Target, the HTH cro/C1-type domain-containing protein: MSSQVRWSDLRDEYVEQAGGEAAFRSEKEQVLAELIGSRLAEIRRQRGLTQQQVADRMGVTKGRISQIERGKISGQDVVARFAVALGGQLHQAIYFDDGNIAAIA

Starting nanobody, numbered sequentially along the chain: QVQLQESGGGLVQAGGSLRLSCAASGSTGSIVWVDWDRQAPGKQRELVATIFSDGKARYADSVKGRFTISRDNAKNTVYLQMNSLKPEDTAVYYCNALYDSRNFWFVYYWGQGTQVTVSS

A model of the two together, with the target as the first chain:
């Protein structure tokens, strides 16, 4: 079974483990945002969609789609709306160190 | 499933050095980052160092200049070189890793920990 990791779960865990170093937290958030954006772009291409088509579905500009795909992501709602525009849904889950997964939305 | 195995812990005198290893086994995607955390008895777990996929490293202030995190991509292994060790560095050290799986999943793994004890 494939494992799924949600942005909000990674962000919360990162913040709680940061050990008081704001630079760690900020840089990890940016790395995650860039990775998520790159993933969204890859999924968009695999589904045969242009940036303009996703922009139209989200009610934003093509330039905004380009920013999101480069990692300028202001929150989980942006990722969820992008997922809907791709024809999917964003789900939340908890991953445990023993390999168990619990879906919570 | 990935398993992370820490090794290299032990007992060392103050001023000494240890090199911790975090080896990943199993079929995985690409490393996004690897953390070393530590937890001393009665204290909260704290982040010690992070290495990112591009090789960039970050360190907690308490270990800067003494610890170095590095990575061998061919061996899927991350190292923590700990120099000038102090009794305050005594803790269980954990590696944690975020992987980018080839099926568009991000997977987060945790190690079991390795004990480091620094005697005065």
């Amino acid at each position: 079974m494939s494992s799924q990791v949600r942005w909000s779960d990674l962000r919360d865990e990162y913040v709680e483990q940061a050990g008081g170093e704001a630079a760690f937290r900020s840089e990890k958030e940016q790395v995650l945002a860039e990775l998520i954006g790159s993933r969204l772009a890859e999924i968009r291409r695999q589904r045969g969609l242009t940036q303009q088509q996703v922009a139209d579905r989200m009610g934003v500009t093509k330039g905004r789609i380009s920013q999101i795909e480069r990692g300028k992501i202001s929150g989980q709602d942006v990722v969820a709306r992008f997922a809907v525009a791709l024809g999917g849904q964003l789900h939340q889950a908890i991953y445990f160190d023993d390999g168990n997964i619990a879906a919570i939305a | 499933q990935v398993q992370l195995q820490e090794s290299g812990g032990g007992l060392v005198q103050a001023g000494g050095s240890l090199r911790l290893s975090c080896a990943a086994s199993g079929s995985t995607g690409s490393i996004v980052w690897v953390d070393w955390d530590r937890q001393a008895p009665g204290k909260q777990r704290e982040l010690v160092a992070t290495i990112f996929s591009d090789g960039k490293a970050r360190y907690a202030d308490s270990v800067k200049g003494r610890f170095t995190i590095s990575r061998d991509n061919a061996k899927n292994t991350v190292y923590l070189q700990m120099n000038s060790l102090k009794p305050e560095d005594t803790a269980v050290y954990y590696c944690n890793a975020l992987y980018d799986s080839r099926n568009f999943w991000f997977v987060y793994y945790w190690g079991q920990g390795t004990q480091v004890t620094v005697s005065s």

All structures and binding effects here are computed rather than measured, and may be mistaken.

## Mutant 1: CDR3

Q: The starting nanobody has no reliable pose, so no contacts can be assigned to it. What do p.Asn96Gln, p.Leu98Tyr and p.Trp105Gln do?

A: The combination is predicted to be advantageous and becomes the best design so far. A pose emerges, with Tyr98 against target Leu32 and Gln105 against target Tyr95, while Gln96 makes no lasting contact. The new packing may anchor the loop.

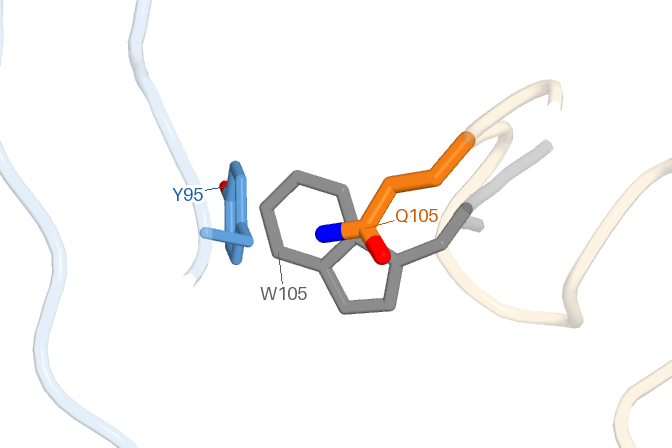
Mutation p.Trp105Gln beside target Tyr95, with the old side chain gray, the new one orange and target residues blue. The close-ups each come from a single predicted structure, whose polar contacts are dashed; the discussion ignores those that don't recur across predictions.

## Mutant 2: CDR2

Q: Binder Thr50 rests on target Phe24 and Lys28. Binder Arg58 lies against target Phe24 and forms a salt bridge with Glu27, while Lys56 has no stable partner. How do p.Thr50Gln, p.Lys56Asn and p.Arg58Gly fare?

A: They are expected to hurt badly and are dropped. No dependable pose remains, perhaps because glycine removes the cover over target Phe24 and glutamine crowds position 50.

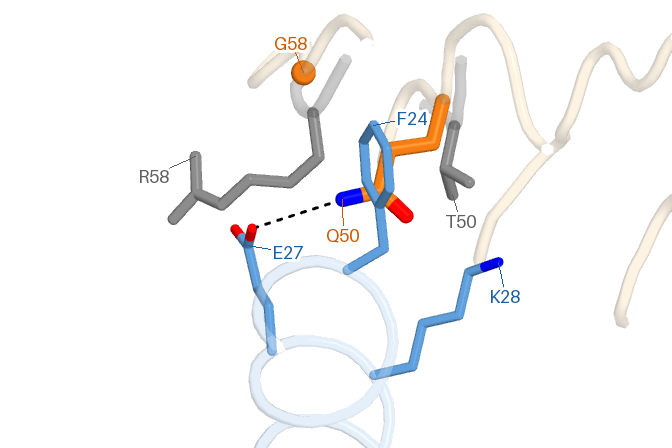
Mutations p.Thr50Gln and p.Arg58Gly with target Phe24, Glu27 and Lys28.

## Mutant 3: CDR2 and CDR3

Q: Binder Arg58 meets target Phe24 and Glu27, binder Phe106 meets target Leu32 and Leu35, and binder Tyr108 grazes target Lys28. What follows from p.Arg58Leu, p.Phe106Leu and p.Tyr108Asp?

A: These are expected to help, and all are kept. In a shifted pose, Leu58 retains the packing without the salt bridge, Leu106 touches target Trp7 and Leu32, and Asp108 brushes target Ser3. Binder Trp33 gains target Val31 and binder Lys56 reaches target Glu27, although binder Tyr98 leaves target Leu32 and binder Asp61 nears the like-charged target Glu21. Better nonpolar fit may outweigh those costs.

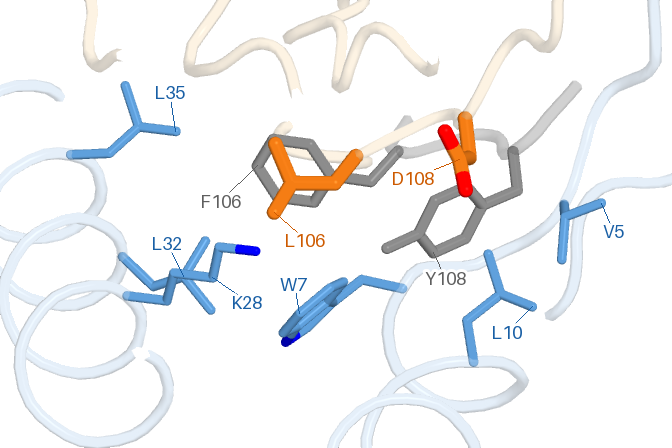
Mutations p.Phe106Leu and p.Tyr108Asp among target Trp7, Lys28, Leu32 and Leu35.

## Mutant 4: CDR3

Q: Binder Asp100 sits against target Leu35 and binder Gln105 against target Tyr95; Asn103 has no regular contact. What about p.Asp100Gln, p.Asn103Ser and p.Gln105Leu?

A: The set is predicted to be severely damaging and is discarded. The pose becomes uncertain. Losing a negative charge near target Arg39 could matter, though the contacts do not identify a cause.

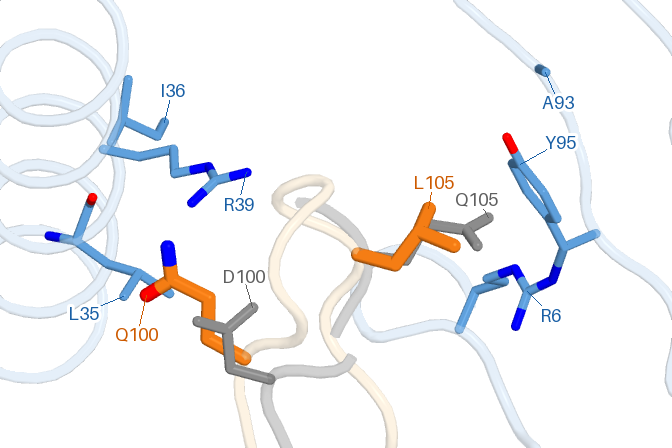
Mutations p.Gln105Leu and p.Asp100Gln near target Leu35, Arg39 and Tyr95.

## Mutant 5: CDR2

Q: Binder Thr50 touches target Phe24 and hydrogen-bonds to Lys28. Binder Leu58 covers target Phe24 and Glu27, and binder Tyr59 skims target Glu21 and Phe24. What happens with p.Thr50Ile, p.Leu58Gln and p.Tyr59Arg?

A: They are expected to hurt and are not kept. The nanobody docks differently: Ile50 packs but cannot make the hydrogen bond, and Gln58 holds only target Phe24. A new salt bridge from Arg59 to target Asp12 apparently fails to compensate.

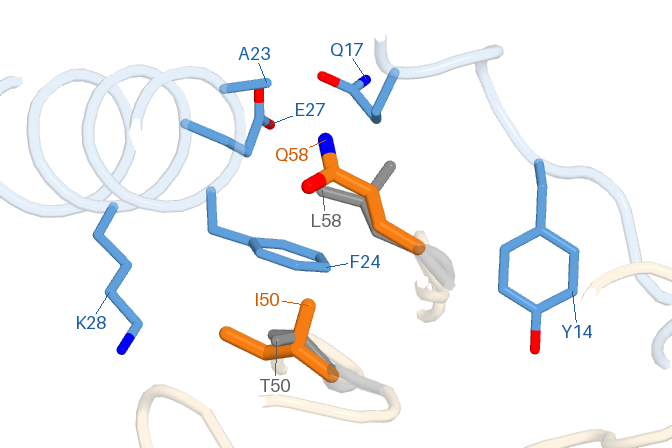
Mutations p.Leu58Gln and p.Thr50Ile with target Phe24, Glu27 and Lys28.

## Mutant 6: CDR2 and CDR3

Q: With binder Thr50 against target Phe24 and Lys28, and binder Gln105 against target Tyr95, what do p.Thr50Tyr and p.Gln105Ala do?

A: The pair is predicted to be very damaging and is set aside. No convincing pose is found. Tyrosine may be too bulky for threonine's place, and alanine too short to reach target Tyr95.

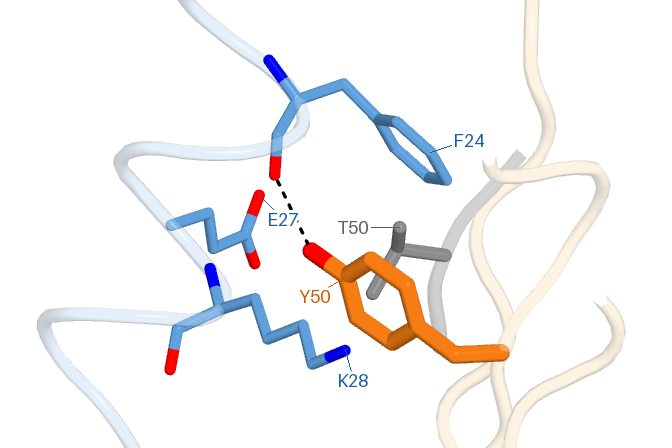
Mutation p.Thr50Tyr with target Phe24, Glu27 and Lys28.

## Mutant 7: All three loops

Q: Binder Trp33 spans target Lys28, Val31 and Leu32, binder Leu58 lies on target Phe24 and Glu27, and Asn103 has no stable partner. How do p.Trp33Asp, p.Leu58Phe and p.Asn103Tyr fare?

A: They are expected to hurt greatly, so the best design so far stands. The complex has no reliable arrangement, plausibly because a small charged group replaces a broad ring over nonpolar target surface.

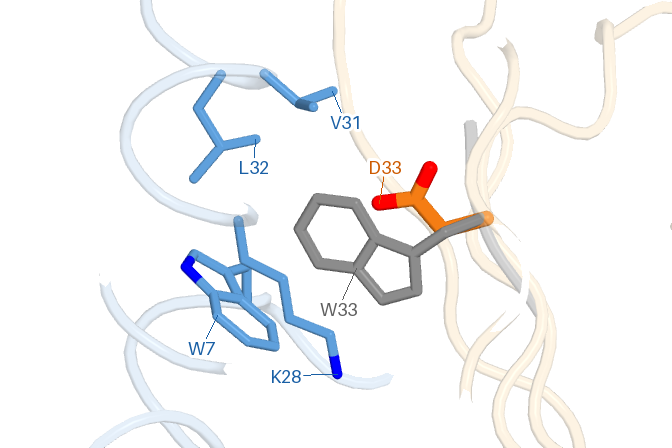
Mutation p.Trp33Asp with target Trp7, Lys28, Val31 and Leu32.

## Mutant 8: CDR3

Q: Binder Phe104 leans on target Arg39 and Ile43, and binder Asp108 just reaches target Ser3. What comes of p.Phe104Gly and the reversion p.Asp108Tyr?

A: Both are carried forward, as the pair is predicted to be advantageous. The backbone of Gly104 hydrogen-bonds to target Arg39, while Tyr108 makes no lasting contact. The pose shifts: binder Tyr98 trades target Tyr14 for Leu32, binder Trp33 loses target Val31, and binder Asp61 escapes target Glu21. Glycine's flexibility may let the backbone approach the arginine.

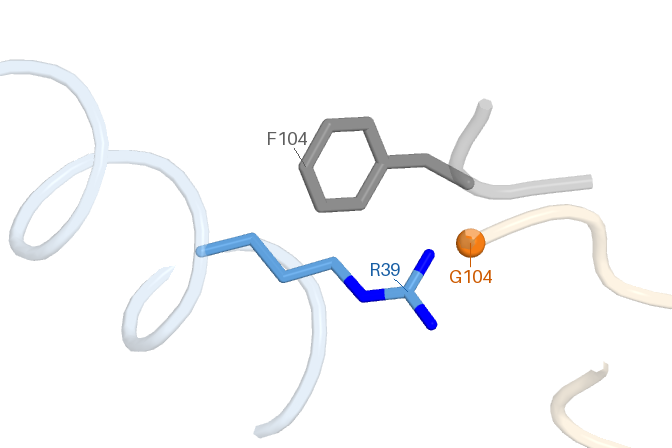
Mutation p.Phe104Gly beside target Arg39.

## Mutant 9: CDR2 and CDR3

Q: Binder Tyr59 only grazes target Phe24, as binder Gln105 now does target Tyr95; Val107 has no steady partner. What do p.Tyr59Leu, p.Gln105Leu and p.Val107His change?

A: They are predicted to be tolerated, with no clear gain, and are not adopted. In a shifted pose Leu105 packs against target Tyr95, Leu59 still grazes target Phe24, and His107 finds no partner. Any benefit from the added packing may be small or offset.

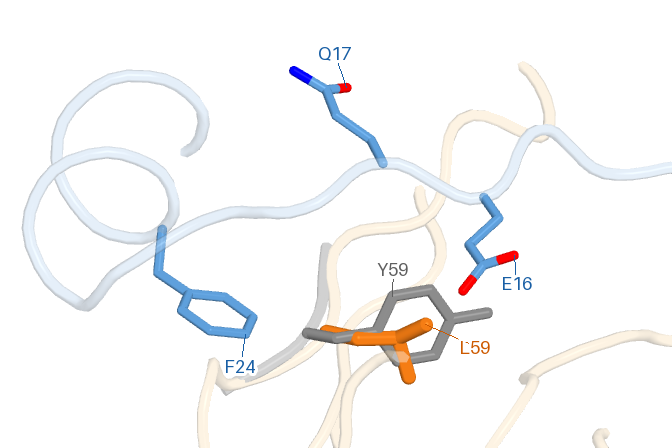
Mutation p.Tyr59Leu near target Glu16, Gln17 and Phe24.

## Mutant 10: All three loops

Q: Binder Asp35 forms a salt bridge with target Lys28, binder Phe52 covers target Glu27, Lys28 and Val31, and binder Leu106 meets target Leu35. How do p.Asp35Glu, p.Phe52Leu and p.Leu106Ile fare?

A: Though chemically conservative, they are expected to hurt severely and are dropped. No trustworthy pose survives. Shape probably matters here: glutamate is longer, leucine lacks the flat ring, and isoleucine branches closer to the backbone.

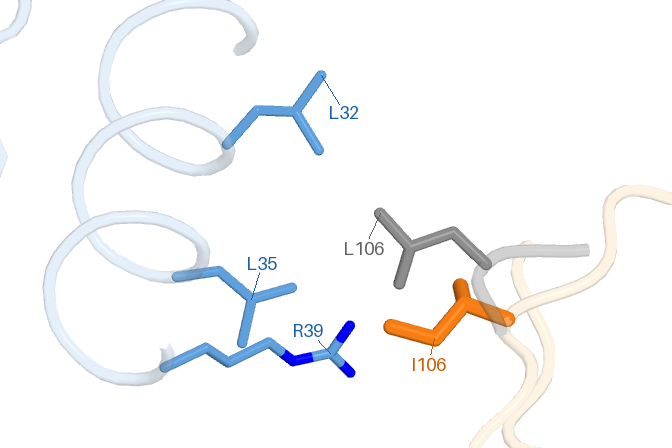
Mutation p.Leu106Ile with target Leu32, Leu35 and Arg39.

## Mutant 11: CDR3

Q: Binder Gln96 has no regular target contact, and binder Gln105 skims target Tyr95. What about the reversion p.Gln96Asn together with p.Gln105Leu?

A: This pair is expected to help and gives the new best design so far. Leu105 settles against target Tyr95, a natural pairing of nonpolar side chain and aromatic ring, while Asn96 makes no steady contact. Leucine brought no net gain in mutants 4 and 9, so context or Asn96 probably matters too.

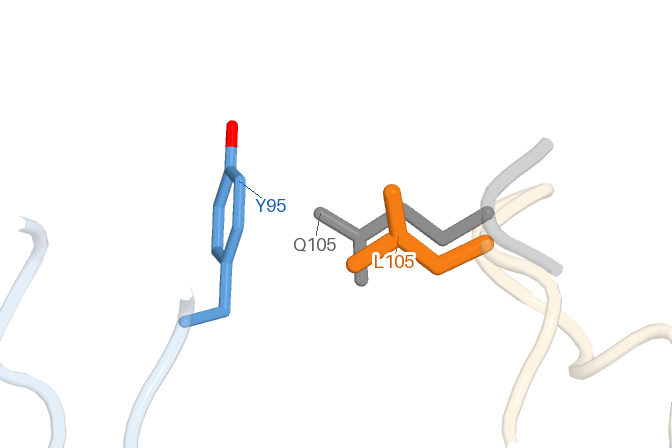
Mutation p.Gln105Leu beside target Tyr95.

## Mutant 12: CDR2 and CDR3

Q: Binder Phe52 rests on target Glu27, Lys28 and Val31, binder Lys56 forms a salt bridge with target Glu27, and binder Tyr98 touches target Leu32. What do p.Phe52Glu, p.Lys56Ser and p.Tyr98His do?

A: The prediction is that they are highly damaging, and none is kept. The pose is no longer dependable. Beyond the lost ring at 52, adding an acid and removing a lysine probably make this loop a poor match for target Glu27.

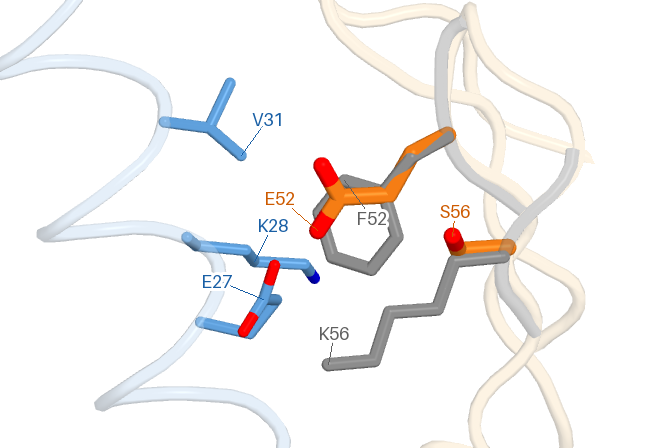
Mutations p.Phe52Glu and p.Lys56Ser with target Glu27, Lys28 and Val31.

## Mutant 13: CDR3

Q: Target Arg39 is held by a salt bridge from binder Asp100 and by the backbone of binder Gly104, while binder Leu106 lies on target Leu35. What follows from p.Asp100Tyr, p.Gly104Gln and p.Leu106Asp?

A: They are expected to hurt badly and are discarded. As the pose shifts, Tyr100 meets target Leu35, Gln104 replaces binder Leu105 on target Tyr95, and Asp106 has no stable partner. Binder Lys56 loses its packing on target Glu27. Fresh contacts from binder Val32, Trp33 and Thr50 seem not to make up for releasing target Arg39.

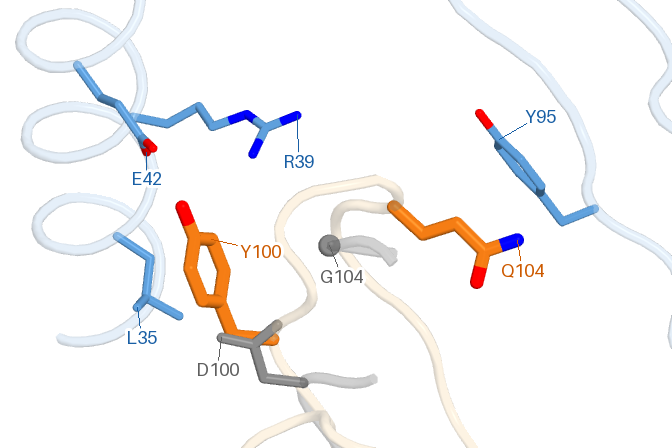
Mutations p.Asp100Tyr and p.Gly104Gln among target Leu35, Arg39, Glu42 and Tyr95.

## Mutant 14: All three loops

Q: Binder Asp35 pairs with target Lys28, binder Tyr59 brushes target Phe24, and binder Tyr98 leans on target Leu32. How do p.Asp35Asn, p.Tyr59Trp and p.Tyr98Ser fare?

A: This set is predicted to be strongly damaging and is left behind. No reliable pose appears. Asparagine lacks the charge for a salt bridge, and serine probably leaves target Leu32 poorly covered.

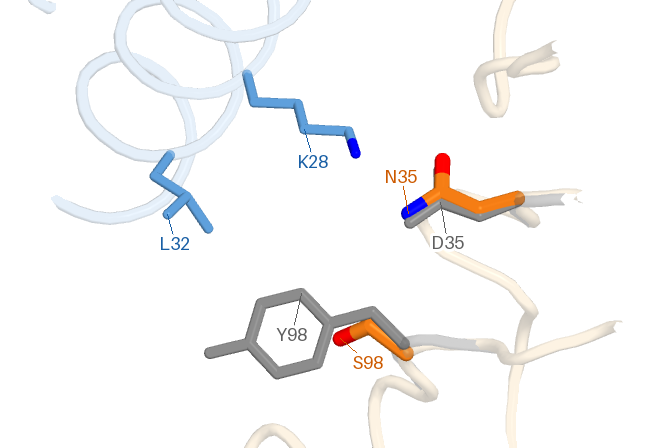
Mutations p.Tyr98Ser and p.Asp35Asn with target Lys28 and Leu32.

## Mutant 15: CDR2 and CDR3

Q: Binder Lys56 pairs with target Glu27, binder Tyr98 touches target Leu32, and binder Gly104 hydrogen-bonds to target Arg39. What happens with p.Lys56Tyr, p.Tyr98Gly and p.Gly104Pro?

A: The best design so far stays, since these are expected to hurt heavily. The docking becomes uncertain. A salt bridge and a packing ring are removed, and rigid proline may bend the backbone away from target Arg39.

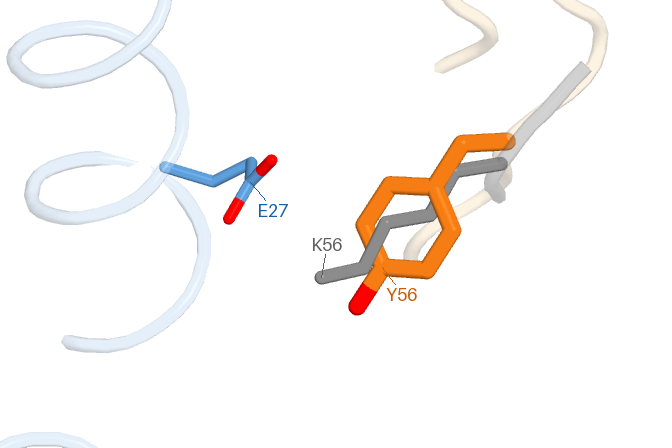
Mutation p.Lys56Tyr beside target Glu27.

## Mutant 16: CDR2 and CDR3

Q: Binder Thr50 and Phe52 together cover target Phe24, Glu27, Lys28 and Val31, and binder Leu105 meets target Tyr95. What do p.Thr50Leu, p.Phe52Ser and p.Leu105Val do?

A: They are predicted to be very damaging and are dropped. No credible pose remains. Serine probably leaves a gap where the ring lay, and every mutant lacking Phe52 has lost its pose, though always alongside other mutations.

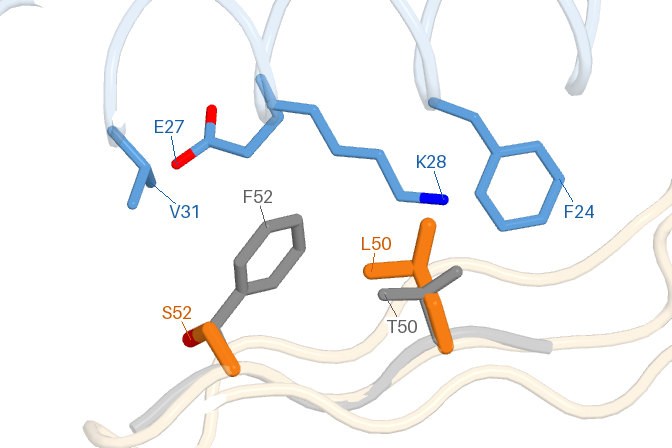
Mutations p.Phe52Ser and p.Thr50Leu with target Phe24, Glu27, Lys28 and Val31.

## Mutant 17: CDR2 and CDR3

Q: Binder Leu58 rests on target Phe24 and Glu27, and binder Asp100 pairs with target Arg39. What about the reversion p.Leu58Arg with p.Asp100Gly?

A: The pair is expected to hurt sharply and is not kept. In a shifted pose, Arg58 touches target Phe24 and regains its salt bridge with Glu27, but binder Lys56 stops packing there. Gly100 has no partner, and binder Gly104 loses its hydrogen bond to target Arg39. As in mutant 13, letting go of that arginine is a likely cost.

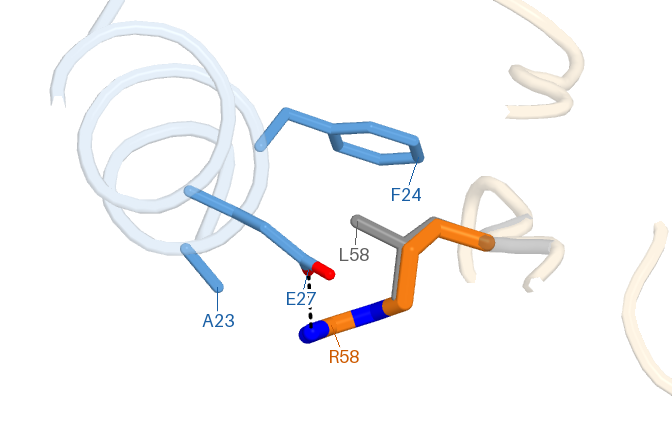
Mutation p.Leu58Arg with target Ala23, Phe24 and Glu27.

## Mutant 18: CDR2 and CDR3

Q: Binder Thr50 sits against target Phe24 and Lys28, and binder Tyr98 against target Leu32. How do p.Thr50Ile and p.Tyr98His fare?

A: They are predicted to be severely damaging and are discarded. No dependable pose is found. Ile50 still allowed one in mutant 5, which hints that the smaller, more polar histidine suits target Leu32 poorly, though neither mutation was tried alone.

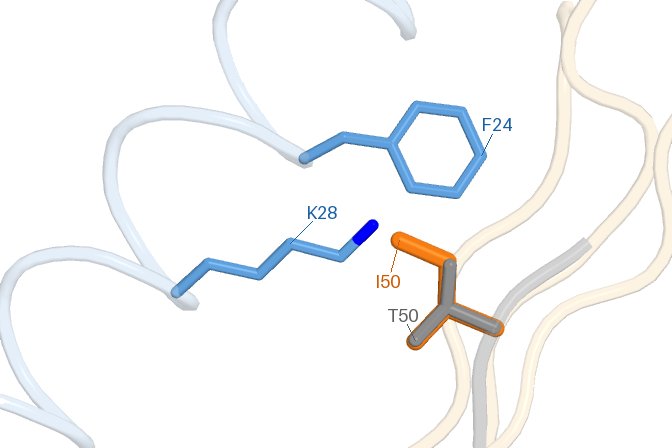
Mutation p.Thr50Ile with target Phe24 and Lys28.

## What the target wants

Mutant 11 is the best overall, predicted to be far better than the start, with a moderately confident interface. Its net mutations are p.Arg58Leu, p.Leu98Tyr, p.Phe104Gly, p.Trp105Leu and p.Phe106Leu.

Final nanobody: QVQLQESGGGLVQAGGSLRLSCAASGSTGSIVWVDWDRQAPGKQRELVATIFSDGKALYADSVKGRFTISRDNAKNTVYLQMNSLKPEDTAVYYCNAYYDSRNGLLVYYWGQGTQVTVSS

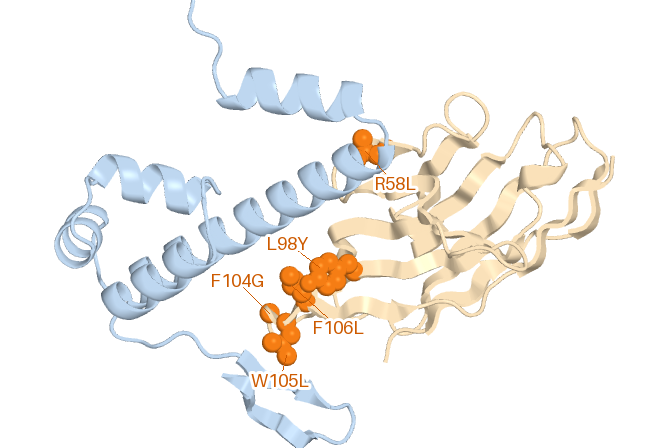
The final complex, with the target pale blue, the binder pale orange and side chains that differ from the start as orange spheres.

The predictions favor nonpolar cover along the target's helical face. Binder Leu47 in the framework, Thr50 and Leu58 surround target Phe24. The rings of binder Trp33, Phe52 and Tyr98 cover the stretch from target Glu27 to Leu32. Binder Leu106 meets target Leu35, and binder Leu105 reaches Tyr95 on a target strand.

They also favor matched charges: binder Asp35 for target Lys28, binder Lys56 for target Glu27, and binder Asp100 for target Arg39, supported by the backbone of Gly104.

Since mutations always came in groups, lessons about single positions remain inferences. The predictions argue against enlarging binder Thr50, shrinking the aromatic rings at 33, 52 and 98, replacing Leu106 with an acid, or disturbing the charge pairs, even with a similar side chain.